# Reading the binding surface of a peptidase C39 domain

An isoleucine stands out in one loop of this target, a peptidase C39 domain-containing protein from Pseudomonadota. It follows a phenylalanine, a proline and an arginine, putting greasy surface right beside a positive charge.

Target sequence: MRRHQVVIQEFDISCAAAALATLLTYQHGDPVTEREIALGLIDRPEYIENPALIRLRQGFSLLDLKRFVDGRGYEGIGFGQLTYDDLFERAPIIVPLDLHGFRHFVIFRGELGGSVLLADPAYGNRTMSRERFERAWIDFPRIGRVGFVVERRDGLIPPNRLEPTLAEFLVLR

Starting minibinder, 80 residues: MLSARMDPNGYIVFSDSDGNRMTFDPENDEVVEASGVDPDKIEKFAAFLFIFENGADSDDEDEFDETLRRFRRALAKRLR

Here is the predicted structure of the unmutated complex.
């Protein structure tokens, strides 16, 4: 259950690509790997001309992810000034966490009774208390808390295999 | 709430809940369209672009100032 329907990152700098692969594969039913996304991003002029730029940025940005999904026929949407309650309306949504100095992207999948369910590219599916989640959810100066979603442009409802189940909240502790 | 979308032309459309909206061409550093936004109020859109372009890293001293200058120059050019 911990690794069910979540892409686990192969490298420390690829958590954003792994999170996006999880959304496209399991929210949208569009099978794509972390590697396919990373290669598509590297094949851009700025990375072709300066491959070290990925290491200088310590990975891929949310704008990189947006450019990838927009080119694949989706609409990537970044949000700022989000509240915790906004997450319910927008789940599944990629959010940046800081866990004791380790910053990475995870997917907020849902919440039940003060317990948050995440798809974490570094760990797998996990729960944590709302209080711990809100402490970890990075609050950027001037723009507050941010998140990133992928919407379909074709008007169809995604098959969304990332909807939480009750069993996940009971088992994933 | 703030949002950023990309239109089919590759322009970034920033909007907020107060009805401010700005369409920005990141390849040419040009404001394509603006509604309800003036130079004094674009700092949050510039911060948004900066975070999205550079991730969560905190090297925002010089790079944020450069992003803000890009936006201010582009907006001033359009508004004269």
């Amino acid at each position: 259950m911990r690794r069910h329907q979540v892409v686990i990152q192969e490298f420390d700098i690829s958590c954003a690509a792994a999170a996006l692969a999880t959304l496209l594969t399991y929210q949208h039913g569009d099978p794509v790997t972390e590697r396919e996304i990373a290669l598509g991003l590297i094949d851009r002029p700025e990375y072709i001309e300066n491959p070290a730029l990925i290491r200088l940025r310590q990975g891929f940005s949310l704008l990189d992810l947006k450019r990838f999904v927009d080119g694949r026929g989706y609409e990537g949407i970044g949000f700022g000034q989000l509240t915790y309650d906004d997450l319910f309306e927008r789940a599944p949504i990629i959010v940046p966490l800081d866990l004791h100095g380790f910053r990475h992207f995870v997917i907020f999948r849902g919440e039940l009774g003060g317990s948050v369910l995440l798809a974490d590219p570094a760990y797998g599916n996990r729960t944590m208390s709302r209080e711990r989640f809100e402490r970890a959810w990075i609050d950027f100066p001037r723009i507050g808390r941010v998140g990133f979603v992928v919407e379909r442009r074709d008007g169809l409802i995604p098959p969304n295999r990332l909807e939480p189940t009750l069993a996940e909240f009971l088992v994933l502790r | 709430m703030l949002s950023a979308r990309m239109d089919p032309n590759g322009y970034i459309v920033f909007s907020d809940s107060d009805g401010n909206r700005m369409t920005f061409d990141p390849e040419n550093d040009e404001v394509v369209e603006a509604s309800g936004v003036d130079p004094d109020k674009i700092e949050k859109f510039a911060a948004f672009l900066f975070i999205f372009e550079n991730g969560a890293d905190s090297d925002d001293e010089d790079e944020f100032d450069e992003t803000l200058r890009r936006f201010r120059r582009a907006l001033a050019k359009r508004l004269r």

The structures here are computed, and every change in binding is a prediction rather than a measurement. Each candidate is built on the best design so far, the parent, and compared with it. The starting design has no reliable docked pose.

## 1. Position 53

Replacing E with Q at position 53, in the binder's first helix, is expected to leave affinity about unchanged. A negative charge goes, but neither version docks convincingly, and the parent stays.

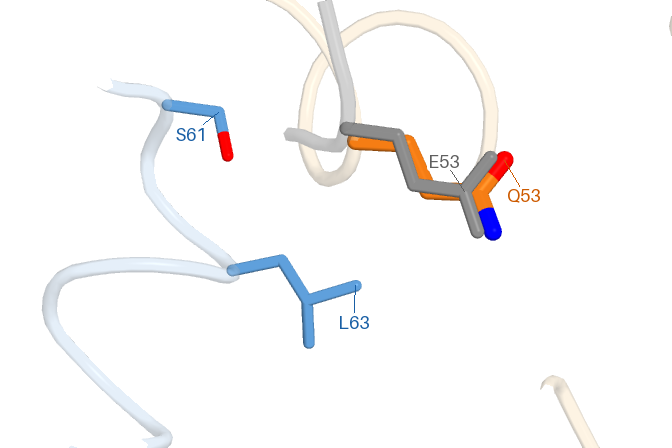
E to Q at position 53 near target S61 and L63, with the old side chain gray, the new one orange and target residues blue. Here and below, any dashes link polar atoms that lie close in one sampled model; a bond that most other predictions lack is treated as absent in the text.

## 2. Position 2

L to K at position 2, in the binder's first strand, is expected to reduce affinity, so it is dropped. A hydrophobic side chain becomes charged, but without a dependable pose for either design, no contact explains the result.

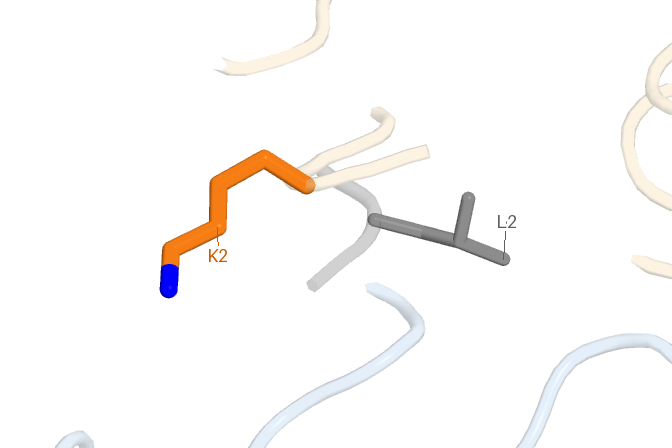
L to K at position 2, with the old binder laid onto the new pose and no target residue close enough to draw.

## 3. Position 2

With L to W at position 2, predicted affinity falls. Tryptophan is hydrophobic but much bulkier than leucine. The pose remains uncertain, so the cause is unclear, and leucine stays.

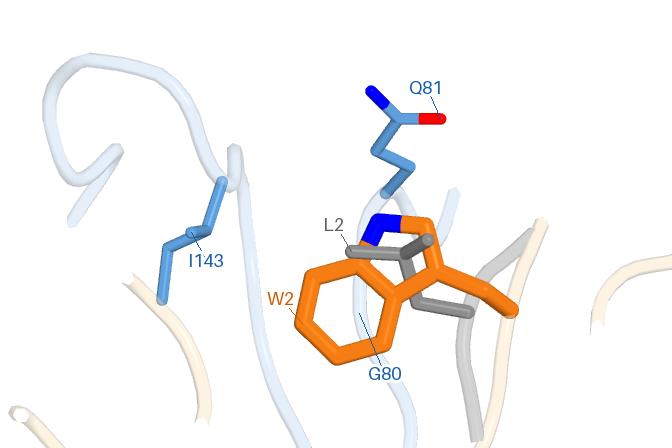
L to W at position 2, with target G80, Q81 and I143.

## 4. Position 48

F to L at position 48, in the first helix, is expected to enhance affinity. The binder now docks with confidence, and its L48 rests against target I143. A smaller, nonaromatic side chain probably fits more easily beside that isoleucine. This becomes the parent.

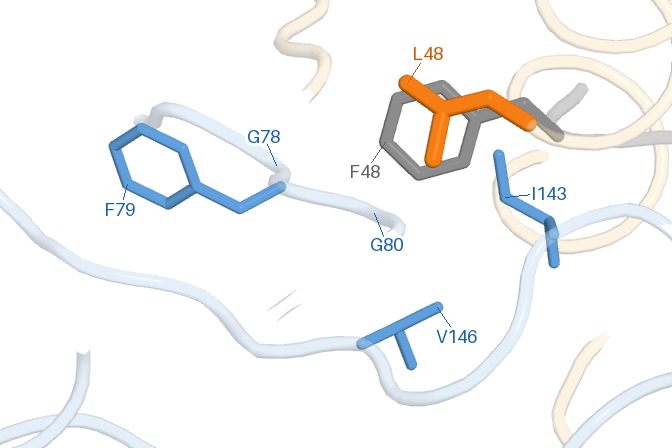
F to L at position 48, with target G78, F79, G80, I143 and V146.

## 5. Position 3

Predicted affinity holds steady after S to A at position 3. Both side chains lie against target F79, suggesting that the hydroxyl adds little. Binder F52 loses touch with target F148, and the parent is retained.

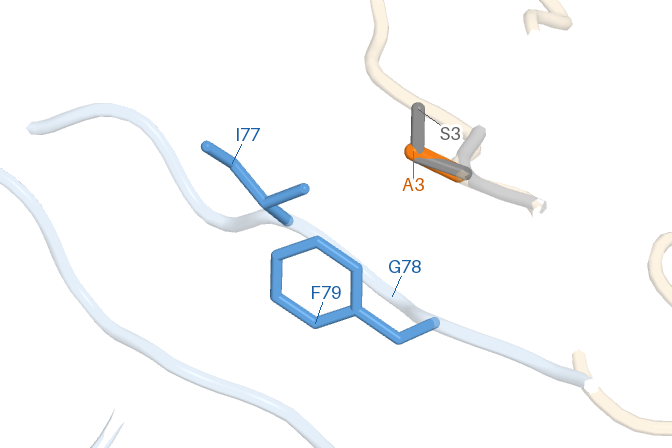
S to A at position 3, with target I77, G78 and F79.

## 6. Position 2

L to S at position 2 is expected to reduce affinity. In the parent, binder L2 makes a backbone hydrogen bond with target G80 and nestles against target Q81 and I143. With serine, the reliable pose disappears. Lysine, tryptophan and serine all fare worse than leucine, which suggests a need for a medium-sized hydrophobe, although the first two come from an undocked parent. Leucine stays.

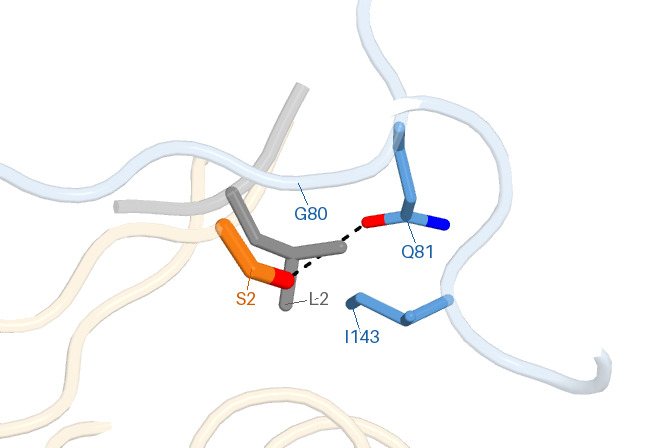
L to S at position 2, with target G80, Q81 and I143.

## 7. Position 56

A gain in affinity is predicted for A to L at position 56, in the first helix. Alanine touches target F140, whereas leucine reaches target P96, R103, H104 and F105, keeping the backbone hydrogen bond to R103. The longer side chain plausibly covers more of this partly aromatic patch.

Elsewhere, binder M6 meets target R67 and the backbone of binder E53 bonds to target R57, while binder F52 leaves target F148. The replacement is carried forward.

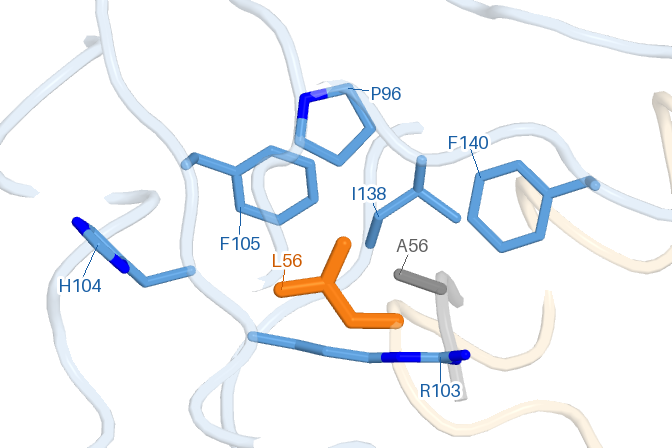
A to L at position 56, with target P96, R103, H104, F105, I138 and F140.

## 8. Position 56

L to V at position 56 lowers the expected affinity. Valine keeps target P96, F105 and the backbone bond, and touches target F140, but no longer packs against target R103 or H104. Binder M6 also loses target R67. Like alanine, valine seems too short to span the patch, so leucine remains.

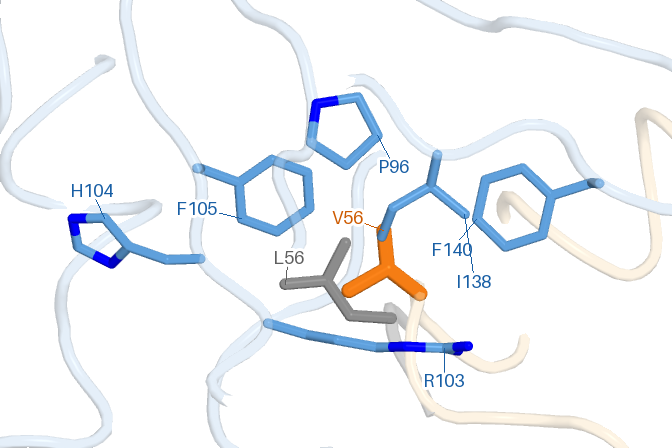
L to V at position 56, with target P96, R103, H104, F105, I138 and F140.

## 9. Position 52

F to K at position 52, in the first helix, is expected to reduce affinity sharply. Binder F52 sits against target L62, L63 and G78, while its backbone hydrogen-bonds to target S61 and L63. With lysine, no trustworthy pose remains. Losing the ring and putting a charge among leucines are both likely costs, and the candidate is discarded.

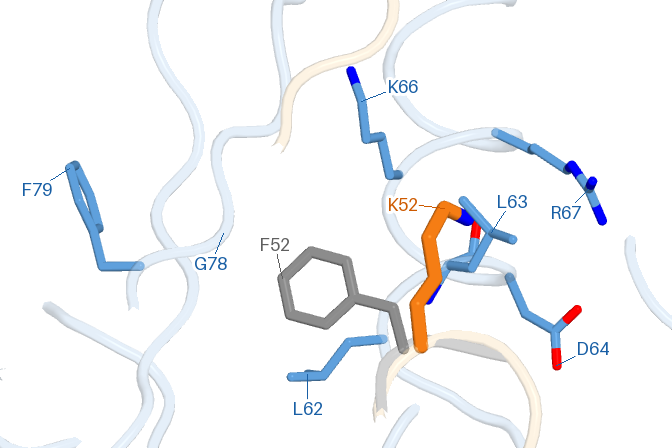
F to K at position 52, laid onto the earlier design's pose, with target L62, L63, D64, K66, R67, G78 and F79.

## 10. Position 4

A to L at position 4, in the first strand, is expected to enhance affinity greatly. Alanine offers only a backbone hydrogen bond with target G78. Leucine keeps it and adds packing against target G78 and K66. Glycine's lack of a side chain probably leaves room, while lysine's hydrocarbon stem supplies a nonpolar wall.

Binder F52 regains target F148, although binder R5 and M6 lose packing with target E75 and R67, respectively. This is the new parent.

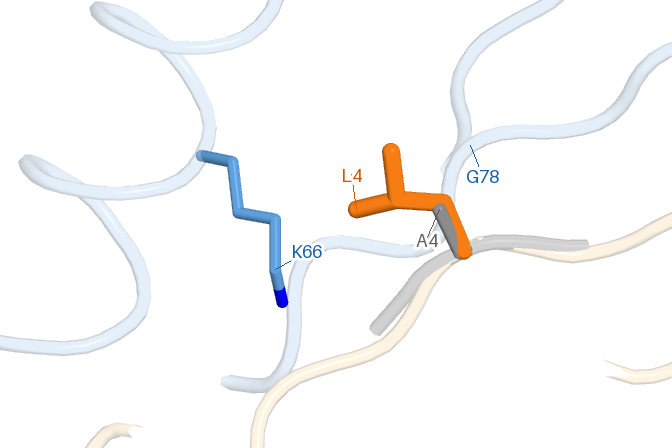
A to L at position 4, with target K66 and G78.

## 11. Position 47

A to G at position 47, in the first helix, makes no clear difference to predicted affinity. Alanine only grazes target P141, R142 and I143, and glycine just brushes I143. Binder L2 and L48 trade target I143 for the strand around target G80, and binder E43 loses packing with target R142. These shifts may offset one another. The parent stands.

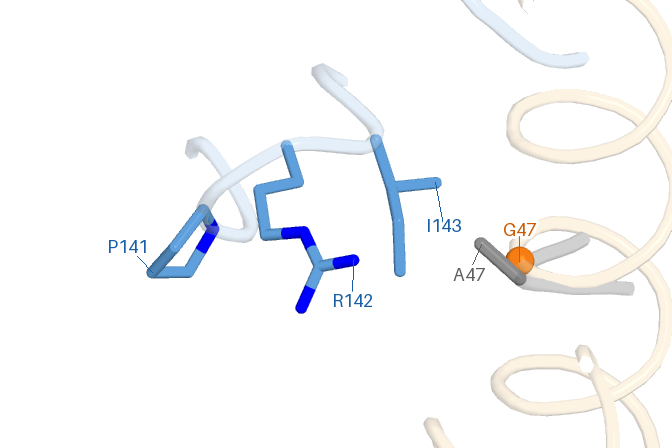
A to G at position 47, with target P141, R142 and I143.

## 12. Positions 43, 57 and 64

Together, E to A at position 43, D to A at position 57 and F to M at position 64 are expected to enhance affinity. Binder residue 43 gives up its salt bridge with target R142 and makes no lasting contact. Binder residue 57 loses target Q58 and a salt bridge with target R103, settling against target R57. In the second helix, binder M64 keeps phenylalanine's contact with target R142 and adds target P141.

Binder L2, A47 and I51 gain target G80, R142 and I143, respectively. Binder K44 leaves target Q81, and binder L56 loses target P96 and its backbone bond to R103. Better packing may outweigh the lost salt bridges, but no single replacement can take the credit. All three are kept.

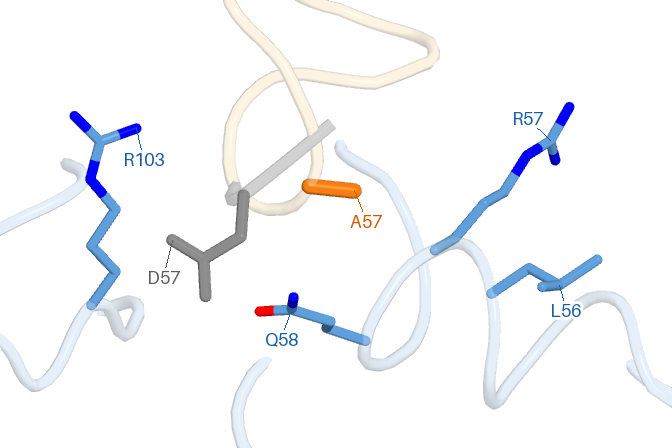
D to A at position 57, with target L56, R57, Q58 and R103.

## 13. Positions 5, 52 and 55

Combining R to Y at position 5, F to T at position 52 and G to F at position 55 brings a large predicted loss of affinity. Binder Y5 touches target E75 but lacks arginine's salt bridge to it and its contact with target I77. Binder T52 keeps the backbone bonds and target L62, but loses target G78 and V146.

Where glycine had no steady partner, binder F55 meets target P96, F105 and F140 and bonds through its backbone to target R103. Meanwhile, binder L4 and L56 lose packing with target G78 and H104, respectively. The result fits a need for F52, though the three effects cannot be separated. None is kept.

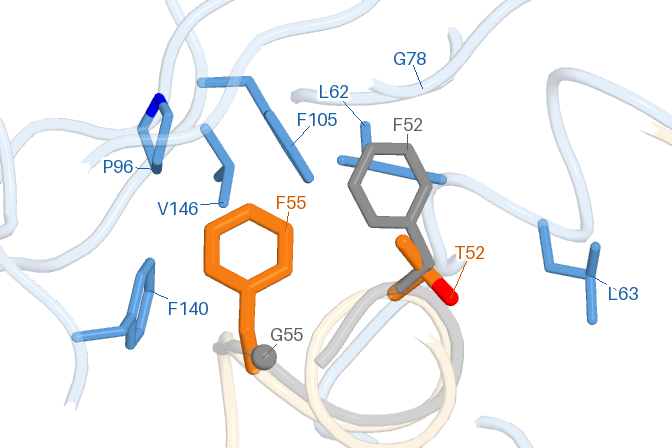
F to T at position 52 and G to F at position 55, with target L62, L63, G78, P96, F105, F140 and V146.

## 14. Position 53

On the current parent, E to Q at position 53 is expected to leave affinity much the same. Either side chain leans on target L63, so the charge appears unimportant. Glutamate stays.

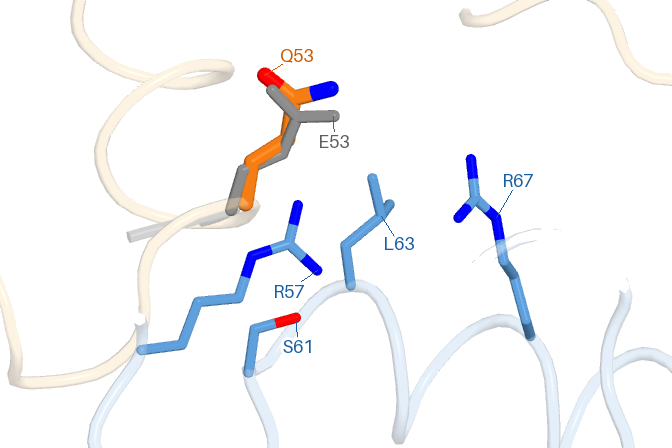
E to Q at position 53, with target R57, S61, L63 and R67.

## 15. Positions 51, 68 and 71

I to V at position 51, L to V at position 68 and F to V at position 71 jointly leave predicted affinity about level. In the first helix, binder V51 keeps target F140 and exchanges target I143 for V146. In the second, binder V68 newly reaches target R142, while position 71 has no stable partner either way.

Binder A47 gains target I143, and binder L56 and A57 form backbone bonds with target R57. Binder L2, E53 and D59 lose target G80, L63 and P141, respectively. Gains and losses seem to balance, and the parent is unchanged.

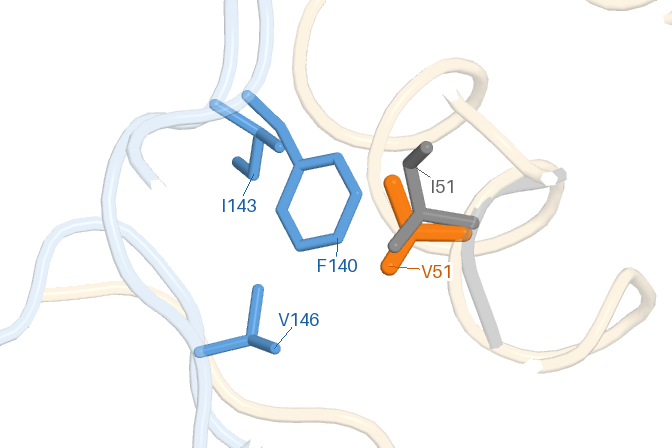
I to V at position 51, with target F140, I143 and V146.

## 16. Position 51

Alone, I to V at position 51 is not expected to shift affinity appreciably. Valine again keeps target F140 and swaps target I143 for V146, while binder A47 picks up I143. Either branched hydrophobe appears to suit this spot, and isoleucine remains.

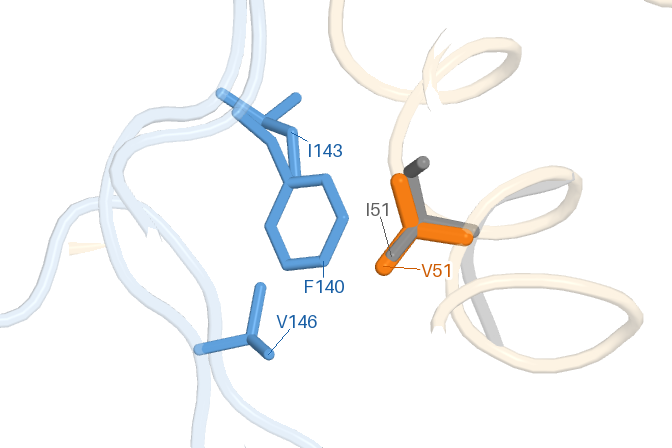
I to V at position 51, with target F140, I143 and V146.

## What this target wants

The best design is candidate 12, carrying L4, A43, L48, L56, A57 and M64. It has a confidently modelled interface and far better predicted affinity than the start.

Final sequence: MLSLRMDPNGYIVFSDSDGNRMTFDPENDEVVEASGVDPDKIAKFAALLFIFENGLASDDEDEMDETLRRFRRALAKRLR

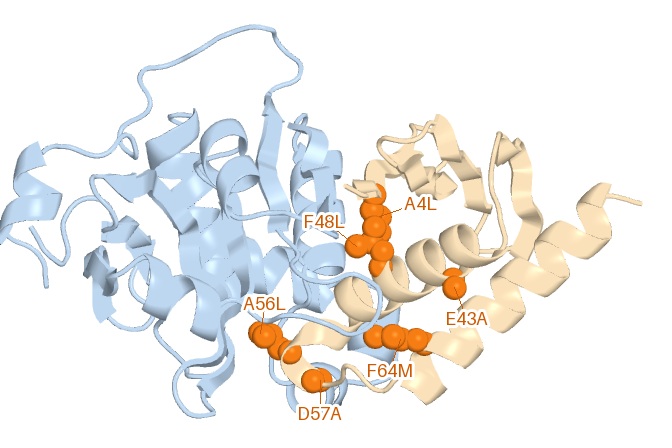
The final complex, with the target pale blue, the binder pale orange and side chains that differ from the start as orange spheres.

The predictions favor a binder strand that pairs with the target's backbone at G78 and G80, with leucines at binder positions 2 and 4. In the first helix they favor L48 against target I143, F52 against target L62, G78 and V146, and the reach of L56 toward target R103, H104 and F105.

Charged pairs complete the modelled interface: binder R5 with target E75, binder D59 with target R103, and binder E61 and D65 with target R142. None is tested alone, and the salt bridges from binder positions 43 and 57 appear dispensable.

Binder positions 3, 47, 51 and 53 tolerate the conservative replacements tried. The predictions argue against lysine, serine or tryptophan at position 2, alanine at 4, phenylalanine at 48, lysine and possibly threonine at 52, and short side chains at 56.